Editing a nanobody against an immunity repressor protein from Anaeromyxobacter

The target, an Anaeromyxobacter immunity repressor protein or possibly one domain of it, had this sequence: MATKTKTQRDPRREELRRLGERVREHRRGRGMTQEALAEALDLSVAYVSLIERGGRNPPYTTVVAIARALGIPATRIVAED

The binder, a nanobody of 119 residues, started from this sequence: QVQLVESGGGLVQAGGTLKLSCAASGSSGIILRMAWYRQAPGKQRELVASISLSGSTKYADSVKGRFTISKDNAENTLYLRMNSLKPEDTAVYYCKALIYGRGSNYDYWGQGTQVTVSS

Predicted starting complex, target first:
Amino acid sequence: MATKTKTQRDPRREELRRLGERVREHRRGRGMTQEALAEALDLSVAYVSLIERGGRNPPYTTVVAIARALGIPATRIVAED
Amino acid sequence: QVQLVESGGGLVQAGGTLKLSCAASGSSGIILRMAWYRQAPGKQRELVASISLSGSTKYADSVKGRFTISKDNAENTLYLRMNSLKPEDTAVYYCKALIYGRGSNYDYWGQGTQVTVSS
């Protein structure tokens, strides 16, 4: 019998989800597609999509690059508000 | 209307240095990436170096260690510093910009600037 293990909510997973939402919100606010952001970062569209859905913990240098590409300070991506 | 204006080309002796500039103007979109390409007579246009909006750089193997791409974000100006120039670097150098606007990416090209390296 194959049973999918139910995982308790991981606080880090929730942080990544909110970080991803902030990236998506700022990207959309600038009128950019995921493809355009990927080009600005020299990253794949798939990787950008994963970040936005909370499926990746991007390294700090990637967070800074995202902020630079979106024309915002990194605090708007990493800070909880 | 987007305009890309290259400058800084010329005639230089082997071993010399040149600095190319490309000023981008008239864009209402977002410049996602800028690059230098070159085309020697009888050859296909080739990528020399590129720099993304986030600052990620790439170089052709033939120029690594000799050429440096950079940009001034405030001025929308792309630079290529070319050191240790060789006769093989003789070509027309073109500025390219990939610009995002209204849901699409568009490539724009400058008219080119001649670089001639004499032996």
């Amino acid at each position: 019998m194959a049973t999918k293990t139910k995982t308790q909510r991981d606080p880090r997973r929730e942080e990544l989800r909110r970080l991803g939402e902030r990236v998506r919100e700022h990207r959309r606010g600038r009128g950019m597609t995921q493809e355009a952001l990927a080009e600005a970062l020299d990253l794949s569209v798939a990787y950008v999509s994963l970040i936005e859905r909370g499926g990746r913990n991007p390294p700090y240098t990637t967070v800074v690059a995202i902020a630079r590409a979106l024309g915002i300070p990194a605090t708007r991506i990493v800070a909880e508000d | 209307q987007v305009q890309l204006v290259e400058s800084g080309g010329g005639l230089v002796q082997a071993g010399g240095t040149l600095k190319l500039s490309c000023a981008a103007s008239g864009s209402s979109g977002i410049i996602l990436r800028m690059a230098w390409y070159r085309q020697a007579p009888g050859k296909q246009r080739e990528l020399v170096a590129s720099i993304s909006l986030s600052g990620s750089t790439k170089y052709a193997d033939s120029v690594k260690g000799r050429f440096t791409i950079s940009k001034d974000n405030a001025e929308n100006t792309l630079y290529l510093r070319m050191n240790s120039l060789k006769p093989e670097d003789t070509a027309v150098y073109y500025c390219k910009a990939l610009i995002y606007g209204r849901g699409s990416n568009y490539d724009y090209w400058g008219q080119g600037t001649q670089v001639t390296v004499s032996s």

The site was mostly helical. The target's helices contributed Arg30, Glu35, Ala36, Glu39, Ala40, Leu41, Ala65, Arg68 and Ala69, and its loops added Gly31, Met32, Thr33 and Asp42. The nanobody faced this mixture of charged and nonpolar surface with all three of its binding loops, CDR1, CDR2 and CDR3. Residues are numbered sequentially along each chain, without an antibody numbering scheme.

Every structure and effect described here was computed, by comparing predicted interfaces, and none was measured. Each trial edited the nanobody and was judged against the reference, the best design up to that point, which at first was the starting sequence.

Trial 1, Ile30→Thr/Ser56→Tyr, was strongly disfavored by the calculation. In the reference, Ile30 of CDR1 lay against the target's Arg30 and Met32, while Ser56 of CDR2 hydrogen-bonded to the target's Asp42. The variant could not be placed reliably, so its contacts were unknown. Threonine offers less nonpolar surface than isoleucine, and a tyrosine ring needs far more room than serine, so either edit could have been responsible.

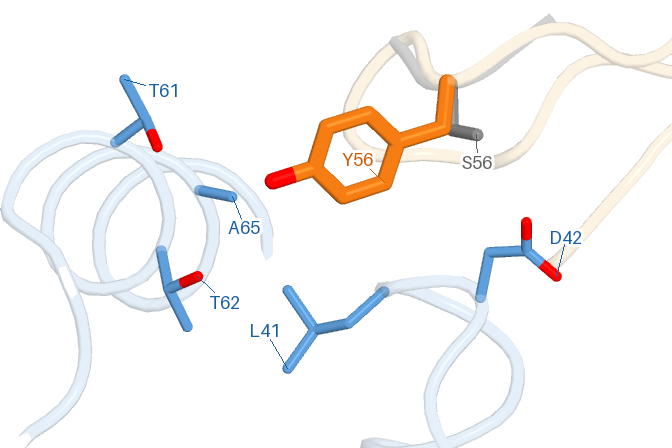
Ser56→Tyr near the target's Leu41, Asp42 and Ala65, with the old side chain in gray, the new one in orange and target residues in blue. Only one of the repeated predictions is pictured each time, with dashes for its possible hydrogen bonds; the text goes by what most predictions agree on, which may be fewer bonds.

Trial 2, Leu32→Val/Ser54→Tyr, came out far behind in the prediction. The binder's Leu32 had covered the target's Ala36, Glu39 and Ala40. Ser54, in CDR2, had nestled against the target's Leu41 and Ala65, hydrogen-bonding to the backbone of Ala40 and, through its own backbone, to Arg68. No dependable binding mode emerged for the variant. Valine may have fallen short of the helix, or tyrosine may have overfilled the space that serine occupied.

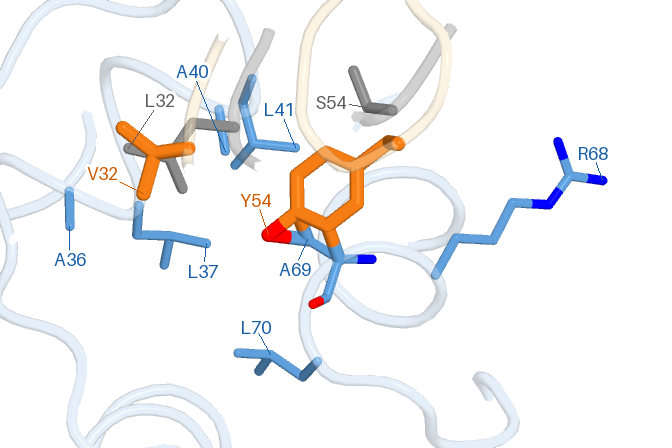
Leu32→Val and Ser54→Tyr beside the target's Ala36, Ala40, Leu41, Arg68 and Ala69.

Trial 3 made the single edit Ile30→Leu, which was predicted to weaken binding. Leucine is as large and as nonpolar as isoleucine and differs in where it branches. Even so, the arrangement that had put this residue against the target's Arg30 and Met32 became uncertain, leaving no contacts to explain the loss.

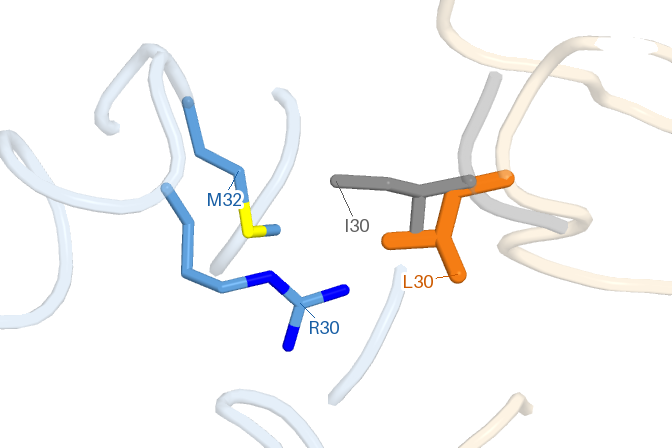
Ile30→Leu next to the target's Arg30 and Met32.

In trial 4, Arg33→Ile was predicted to be highly deleterious. The binder's Arg33, in CDR1, had formed salt bridges with the target's Glu39 and Asp42 and a hydrogen bond to the backbone of Glu39. Isoleucine can do none of this, and the modelled complex lost its definition. Because the edit stood alone, it suggested that these acidic side chains needed a positive partner here.

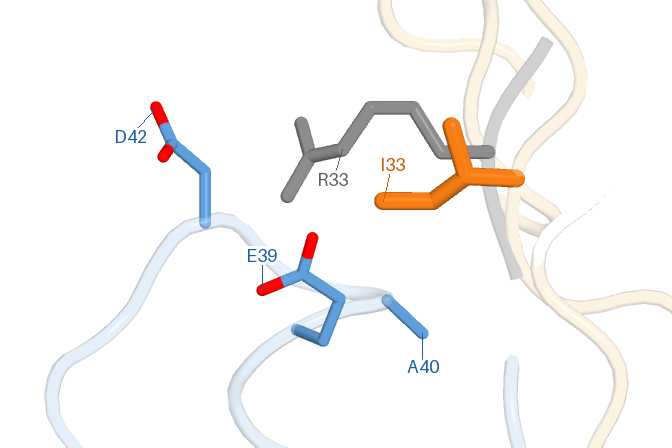
Arg33→Ile facing the target's Glu39, Ala40 and Asp42.

Trial 5 combined Lys58→Ile/Leu98→Tyr/Tyr100→Gln and was disfavored by the calculation. Lys58 of CDR2 had made a salt bridge to the target's Asp42. In CDR3, Leu98 had rested on the target's Glu39, and Tyr100 had spread across its Gly31, Met32, Thr33 and Ala36. The variant's position was uncertain, and the cost could not be divided among the lost charge, the added bulk and the missing ring at position 100.

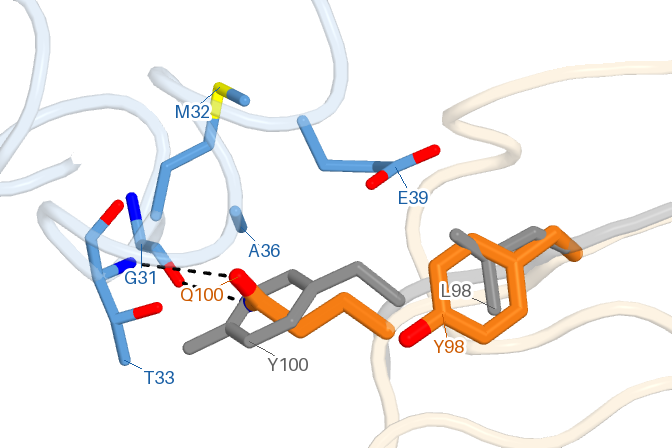
Leu98→Tyr and Tyr100→Gln with the target's Gly31, Met32, Thr33, Ala36 and Glu39.

Trial 6, Tyr100→Phe, was predicted to strengthen binding, and the variant became the reference. Removing the hydroxyl cost the hydrogen bonds to the backbone of the target's Gly31 and Thr33, but the ring still covered Gly31, Met32, Thr33 and Ala36. The ring therefore seemed to be the useful part. A hydroxyl must give up water to enter an interface, and its new hydrogen bonds may not have repaid that cost.

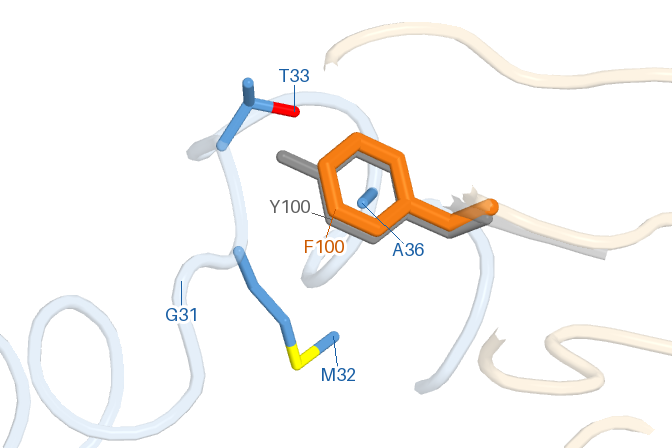
Tyr100→Phe over the target's Gly31, Met32, Thr33 and Ala36.

Trial 7 tried Ile30→Leu again, now alongside Phe100, and it came out behind in the prediction. Isoleucine in this reference touched only the target's Met32, and leucine did the same. The contacts did not account for the difference.

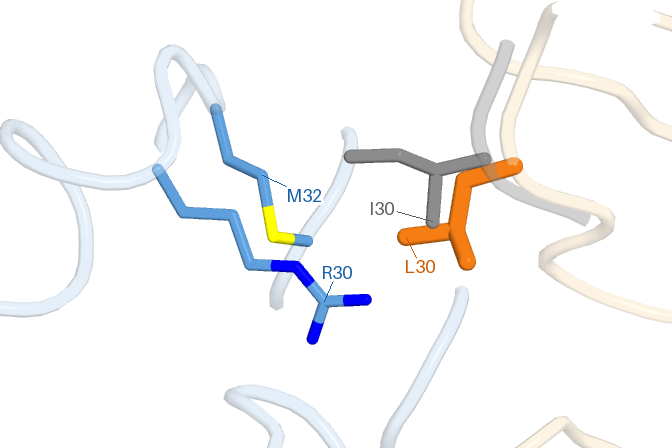
Ile30→Leu with the target's Arg30 and Met32.

Trial 8, Ser28→Ile/Phe100→Tyr/Gly101→Glu, was predicted to be deleterious. The binder's positions 28 and 101 had no lasting contact with the target before or after. The restored tyrosine covered the same patch as phenylalanine and regained a hydrogen bond to the backbone of the target's Gly31. The result agreed with trial 6, although the other edits could have contributed by changing the shape of their loops.

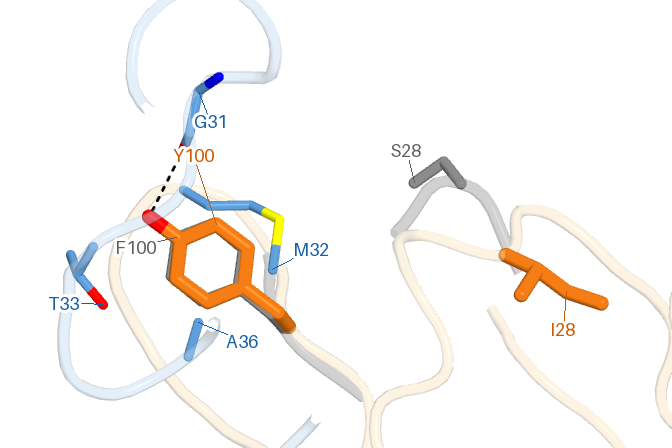
Ser28→Ile and Phe100→Tyr, shown with the target's Gly31, Met32, Thr33 and Ala36.

In trial 9, Ser56→Val was disfavored by the calculation. Valine still touched the target's Asp42 but could not form serine's hydrogen bond to it. The missing bond may have mattered, or a larger, branched, nonpolar group may simply have been a poor neighbor for a carboxylate.

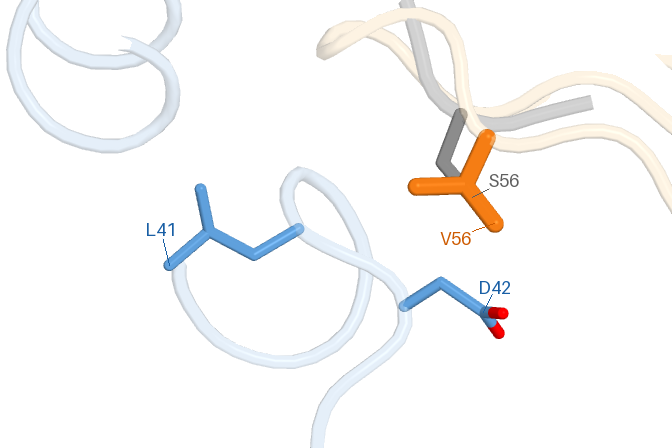
Ser56→Val beside the target's Leu41 and Asp42.

Trial 10, Ser54→Leu/Ser56→Lys, was predicted to weaken binding greatly. Both CDR2 serines had sat close to the target, Ser54 at Ala40, Leu41 and Ala65, and Ser56 at Asp42. With larger residues in their place, the nanobody found no convincing seat. Lysine might have been expected to suit an aspartate, but any such benefit was hidden, perhaps by crowding at one or both positions.

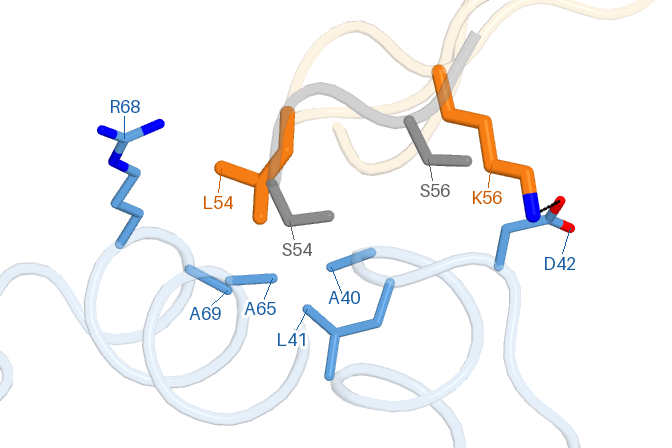
Ser54→Leu and Ser56→Lys among the target's Ala40, Leu41, Asp42, Ala65 and Arg68.

Trial 11, Arg33→Lys/Ser52→Ala, came out ahead in the prediction, and both edits joined Phe100 in the reference. The binder's Lys33 kept the salt bridges to the target's Glu39 and Asp42, though not arginine's hydrogen bond to the Glu39 backbone. In CDR2, Ala52 gave up serine's hydrogen bond to the backbone of the target's Ala40 and only grazed Glu39, Ala40 and Asp42. These losses did not explain the gain, and neither edit could be credited alone. Set beside trial 4, the result suggested that charge mattered more at position 33 than arginine's particular shape.

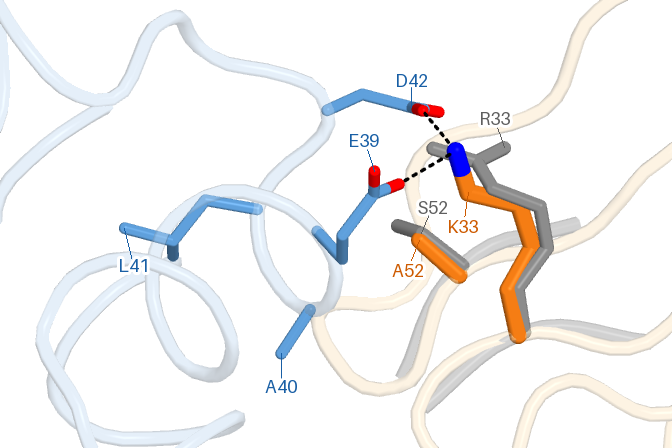
Arg33→Lys and Ser52→Ala opposite the target's Glu39, Ala40, Leu41 and Asp42.

Trial 12, Lys58→His/Gly103→Asn, was heavily disfavored by the calculation. Lys58 had leaned against the target's Asp42 in this reference, and histidine formed a hydrogen bond to it. In CDR3, Gly103 had brushed the target's Thr33, and asparagine brushed Gly31 as well. Such modest changes hardly accounted for so large a loss. Histidine is mostly uncharged at neutral pH, and replacing glycine restricts a loop, so either could have played a part.

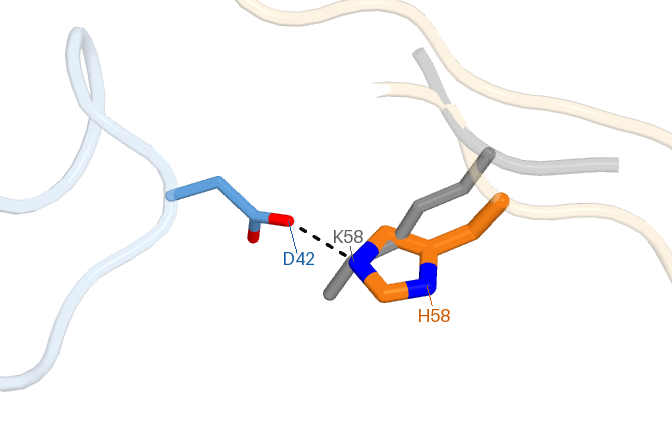
Lys58→His next to the target's Asp42.

Trial 13 brought in Leu32→Phe/Leu53→Val/Ser54→Phe and fell far behind in the prediction. The binder's Leu53, in CDR2, had lain against the target's Ala40 and Ala69, and like Ser54 it shared a main-chain hydrogen bond with Ala40. The variant shortened that side chain and added rings at positions 32 and 54, and it could not be positioned with any certainty. A plausible reading was that the surface around the target's Ala40 demanded a close fit.

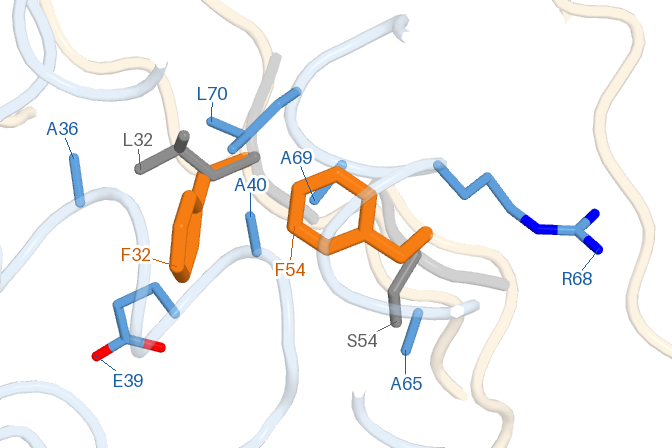
Leu32→Phe and Ser54→Phe, laid onto the earlier design's pose, near the target's Ala36, Glu39, Ala40, Ala65 and Ala69.

In trial 14, Ala52→Lys alone was predicted to be strongly deleterious. Alanine had made only glancing contact with the target's Glu39, Ala40 and Asp42, and with lysine no trustworthy complex was obtained. Nearby acids were evidently not enough to make a positive charge welcome. This position, which had accommodated serine and alanine, probably lacked room for a long side chain, and the binder's Lys33 already served those acids.

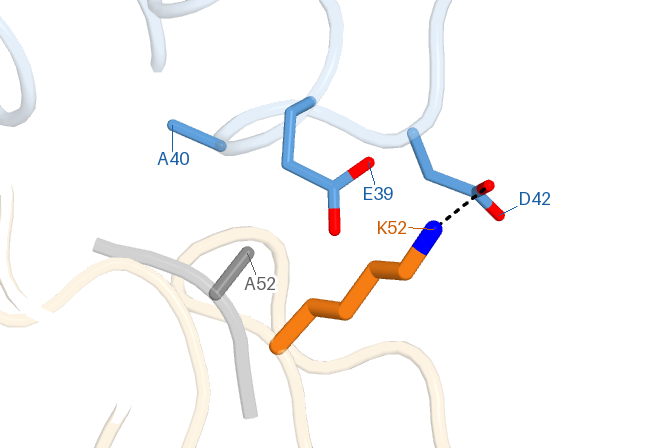
Ala52→Lys by the target's Glu39, Ala40 and Asp42.

Trial 15, Leu32→Ile/Ala52→Gly/Ser54→Tyr, was predicted to weaken binding sharply. All three binder positions had bordered the target's Ala40, and the variant's placement was unresolved. Isoleucine changed the branching against the helix, and glycine may have loosened CDR2. A large residue at position 54 was the feature shared with trials 2, 10 and 13, which made it a suspect without isolating it.

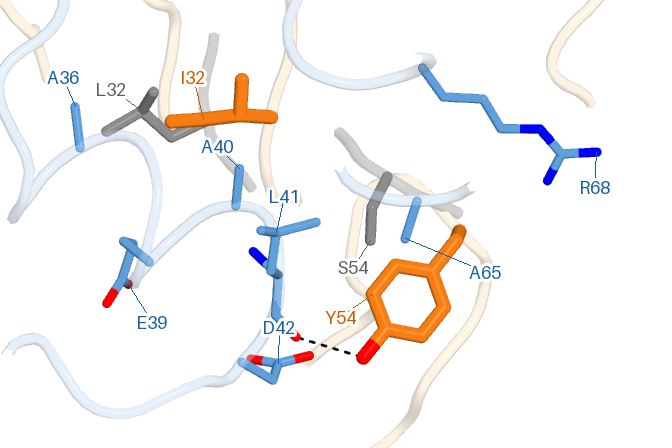
Leu32→Ile and Ser54→Tyr around the target's Ala36, Glu39, Ala40, Leu41 and Ala65.

Trial 16, Ile30→Leu/Leu98→Thr, was favored by the calculation, and both edits were carried forward. The binder's Leu30 touched the target's Met32 as isoleucine had, and Thr98 stayed against its Glu39. The differences appeared elsewhere. The binder's Lys33 settled against Glu39, and Asn105 of CDR3 met the target's Ala36 and hydrogen-bonded to the backbone of Glu35, while Ser56 lost its hydrogen bond to Asp42. The smaller, more polar threonine may have let its neighbors approach the helix. Ile30→Leu had twice been disfavored alone, which pointed toward Leu98→Thr, but that edit was never tested by itself and the background had changed.

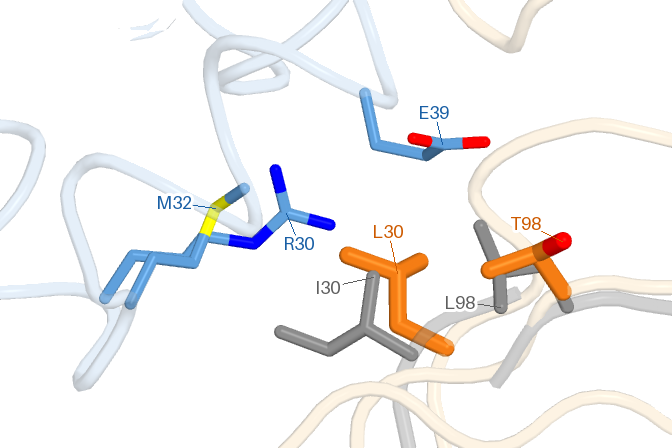
Ile30→Leu and Leu98→Thr with the target's Arg30, Met32 and Glu39.

Trial 17, Ser56→Ala/Lys58→Arg/Gly101→Glu, was predicted to be beneficial, and all three edits entered the reference. Ser56 had by now only skimmed the target's Leu41 and Asp42, and alanine did likewise, so unlike valine in trial 9 it had no hydrogen bond to lose. Lys58 had a salt bridge to Asp42 in this reference, which arginine preserved, and the binder's Lys33 came to rest against Asp42 too. Glu101 made no persistent contact with the target. Arginine's broad charged group suits a carboxylate, but the gain belonged to the set as a whole.

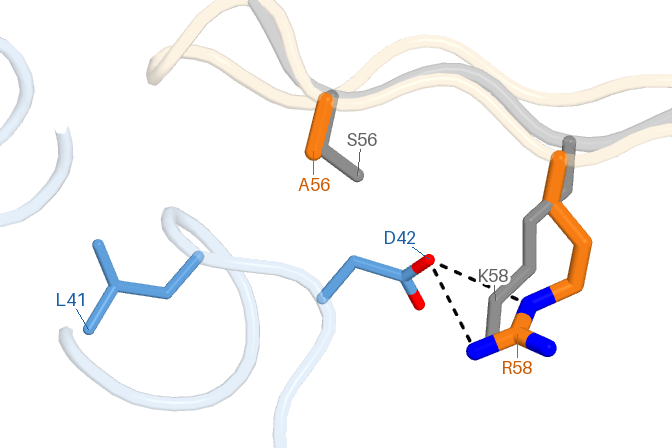
Ser56→Ala and Lys58→Arg near the target's Leu41 and Asp42.

Trial 18, Ser54→Trp/Thr98→Lys, came out a long way behind in the prediction. Tryptophan kept the main-chain hydrogen bond to the target's Ala40 but lost serine's other hydrogen bonds, and it lay against Arg68 and Ala69 instead of Leu41 and Ala65. Lys98 touched the target's Glu39 without forming a salt bridge. Elsewhere the binder's Arg58 drew against Asp42, but its Leu30 left the target's Met32, Leu53 left Ala69, and Lys33 no longer rested on Glu39. The pattern suggested that the ring did not fit serine's niche and displaced the nanobody, although Lys98 may have shared the blame.

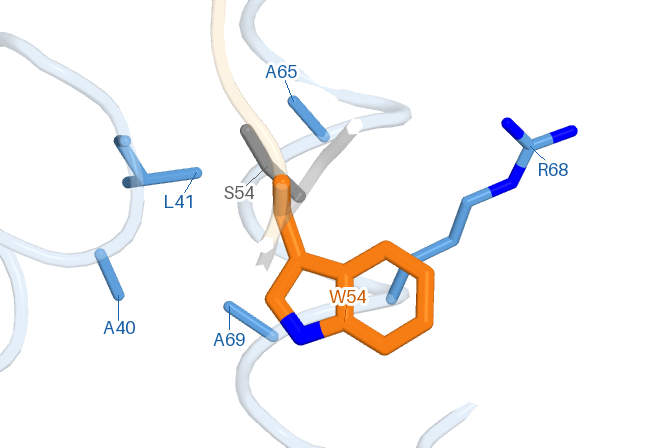
Ser54→Trp among the target's Ala40, Leu41, Ala65, Arg68 and Ala69.

Trial 19, Leu32→Met/Arg58→Glu, was strongly disfavored by the calculation. The binder's Leu32 had covered the target's Ala36, Glu39 and Ala40, and Arg58 had paired with Asp42. The variant yielded no reliable arrangement. Putting an acid opposite an acid was the most obvious liability, though the more flexible methionine may also have fitted the helix less well.

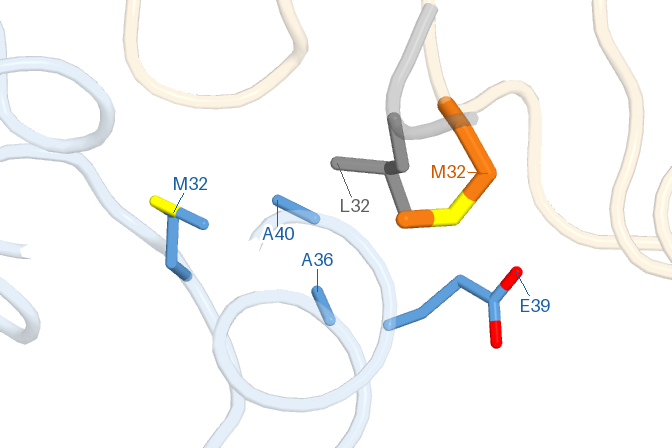
Leu32→Met beside the target's Met32, Ala36, Glu39 and Ala40.

The best design overall was the one from trial 17, which had this sequence: QVQLVESGGGLVQAGGTLKLSCAASGSSGLILKMAWYRQAPGKQRELVASIALSGATRYADSVKGRFTISKDNAENTLYLRMNSLKPEDTAVYYCKATIFERGSNYDYWGQGTQVTVSS

It carried Ile30→Leu/Arg33→Lys/Ser52→Ala/Ser56→Ala/Lys58→Arg/Leu98→Thr/Tyr100→Phe/Gly101→Glu. It came out far ahead of the start in the prediction, and its interface was modelled with confidence.

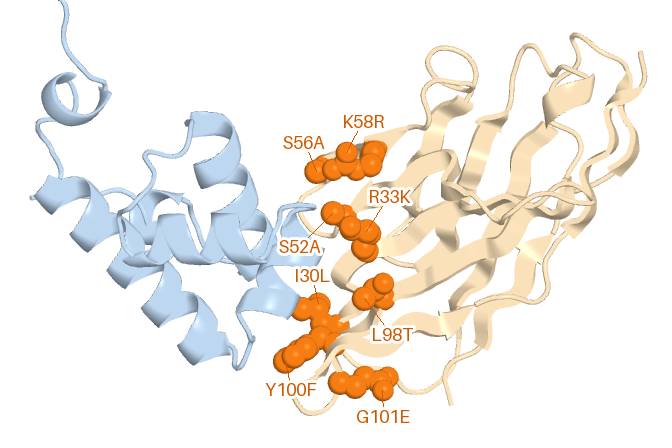
The whole final complex, with the target in pale blue, the binder in pale orange and the side chains that differ from the start as orange spheres.

For this target, the predictions favored positive charge at binder positions 33 and 58, with Lys33 bridging the target's Glu39 and Asp42, and Arg58 pairing with Asp42. They favored phenylalanine over tyrosine at position 100, covering the target's Gly31, Met32, Thr33 and Ala36. The binder's Leu32, Leu53 and Ser54 held the surface around the target's Ala40, the leucines through nonpolar contact and the CDR2 pair through hydrogen bonds to its backbone. Every variant that altered them was disfavored, though always with several edits at once. Small residues suited binder positions 52 and 56, threonine served at 98, and the choice between isoleucine and leucine at 30 depended on context.

The predictions argued against bulk at binder positions 52, 54 and 56, and against losing the positive charge at 33 or, less certainly, at 58. Extra hydrogen bonds and extra charges were no guarantee of improvement. What the calculation favored was a compact CDR2, nonpolar side chains on the target's methionine and alanines, and positive charges placed where they had room to reach its acids.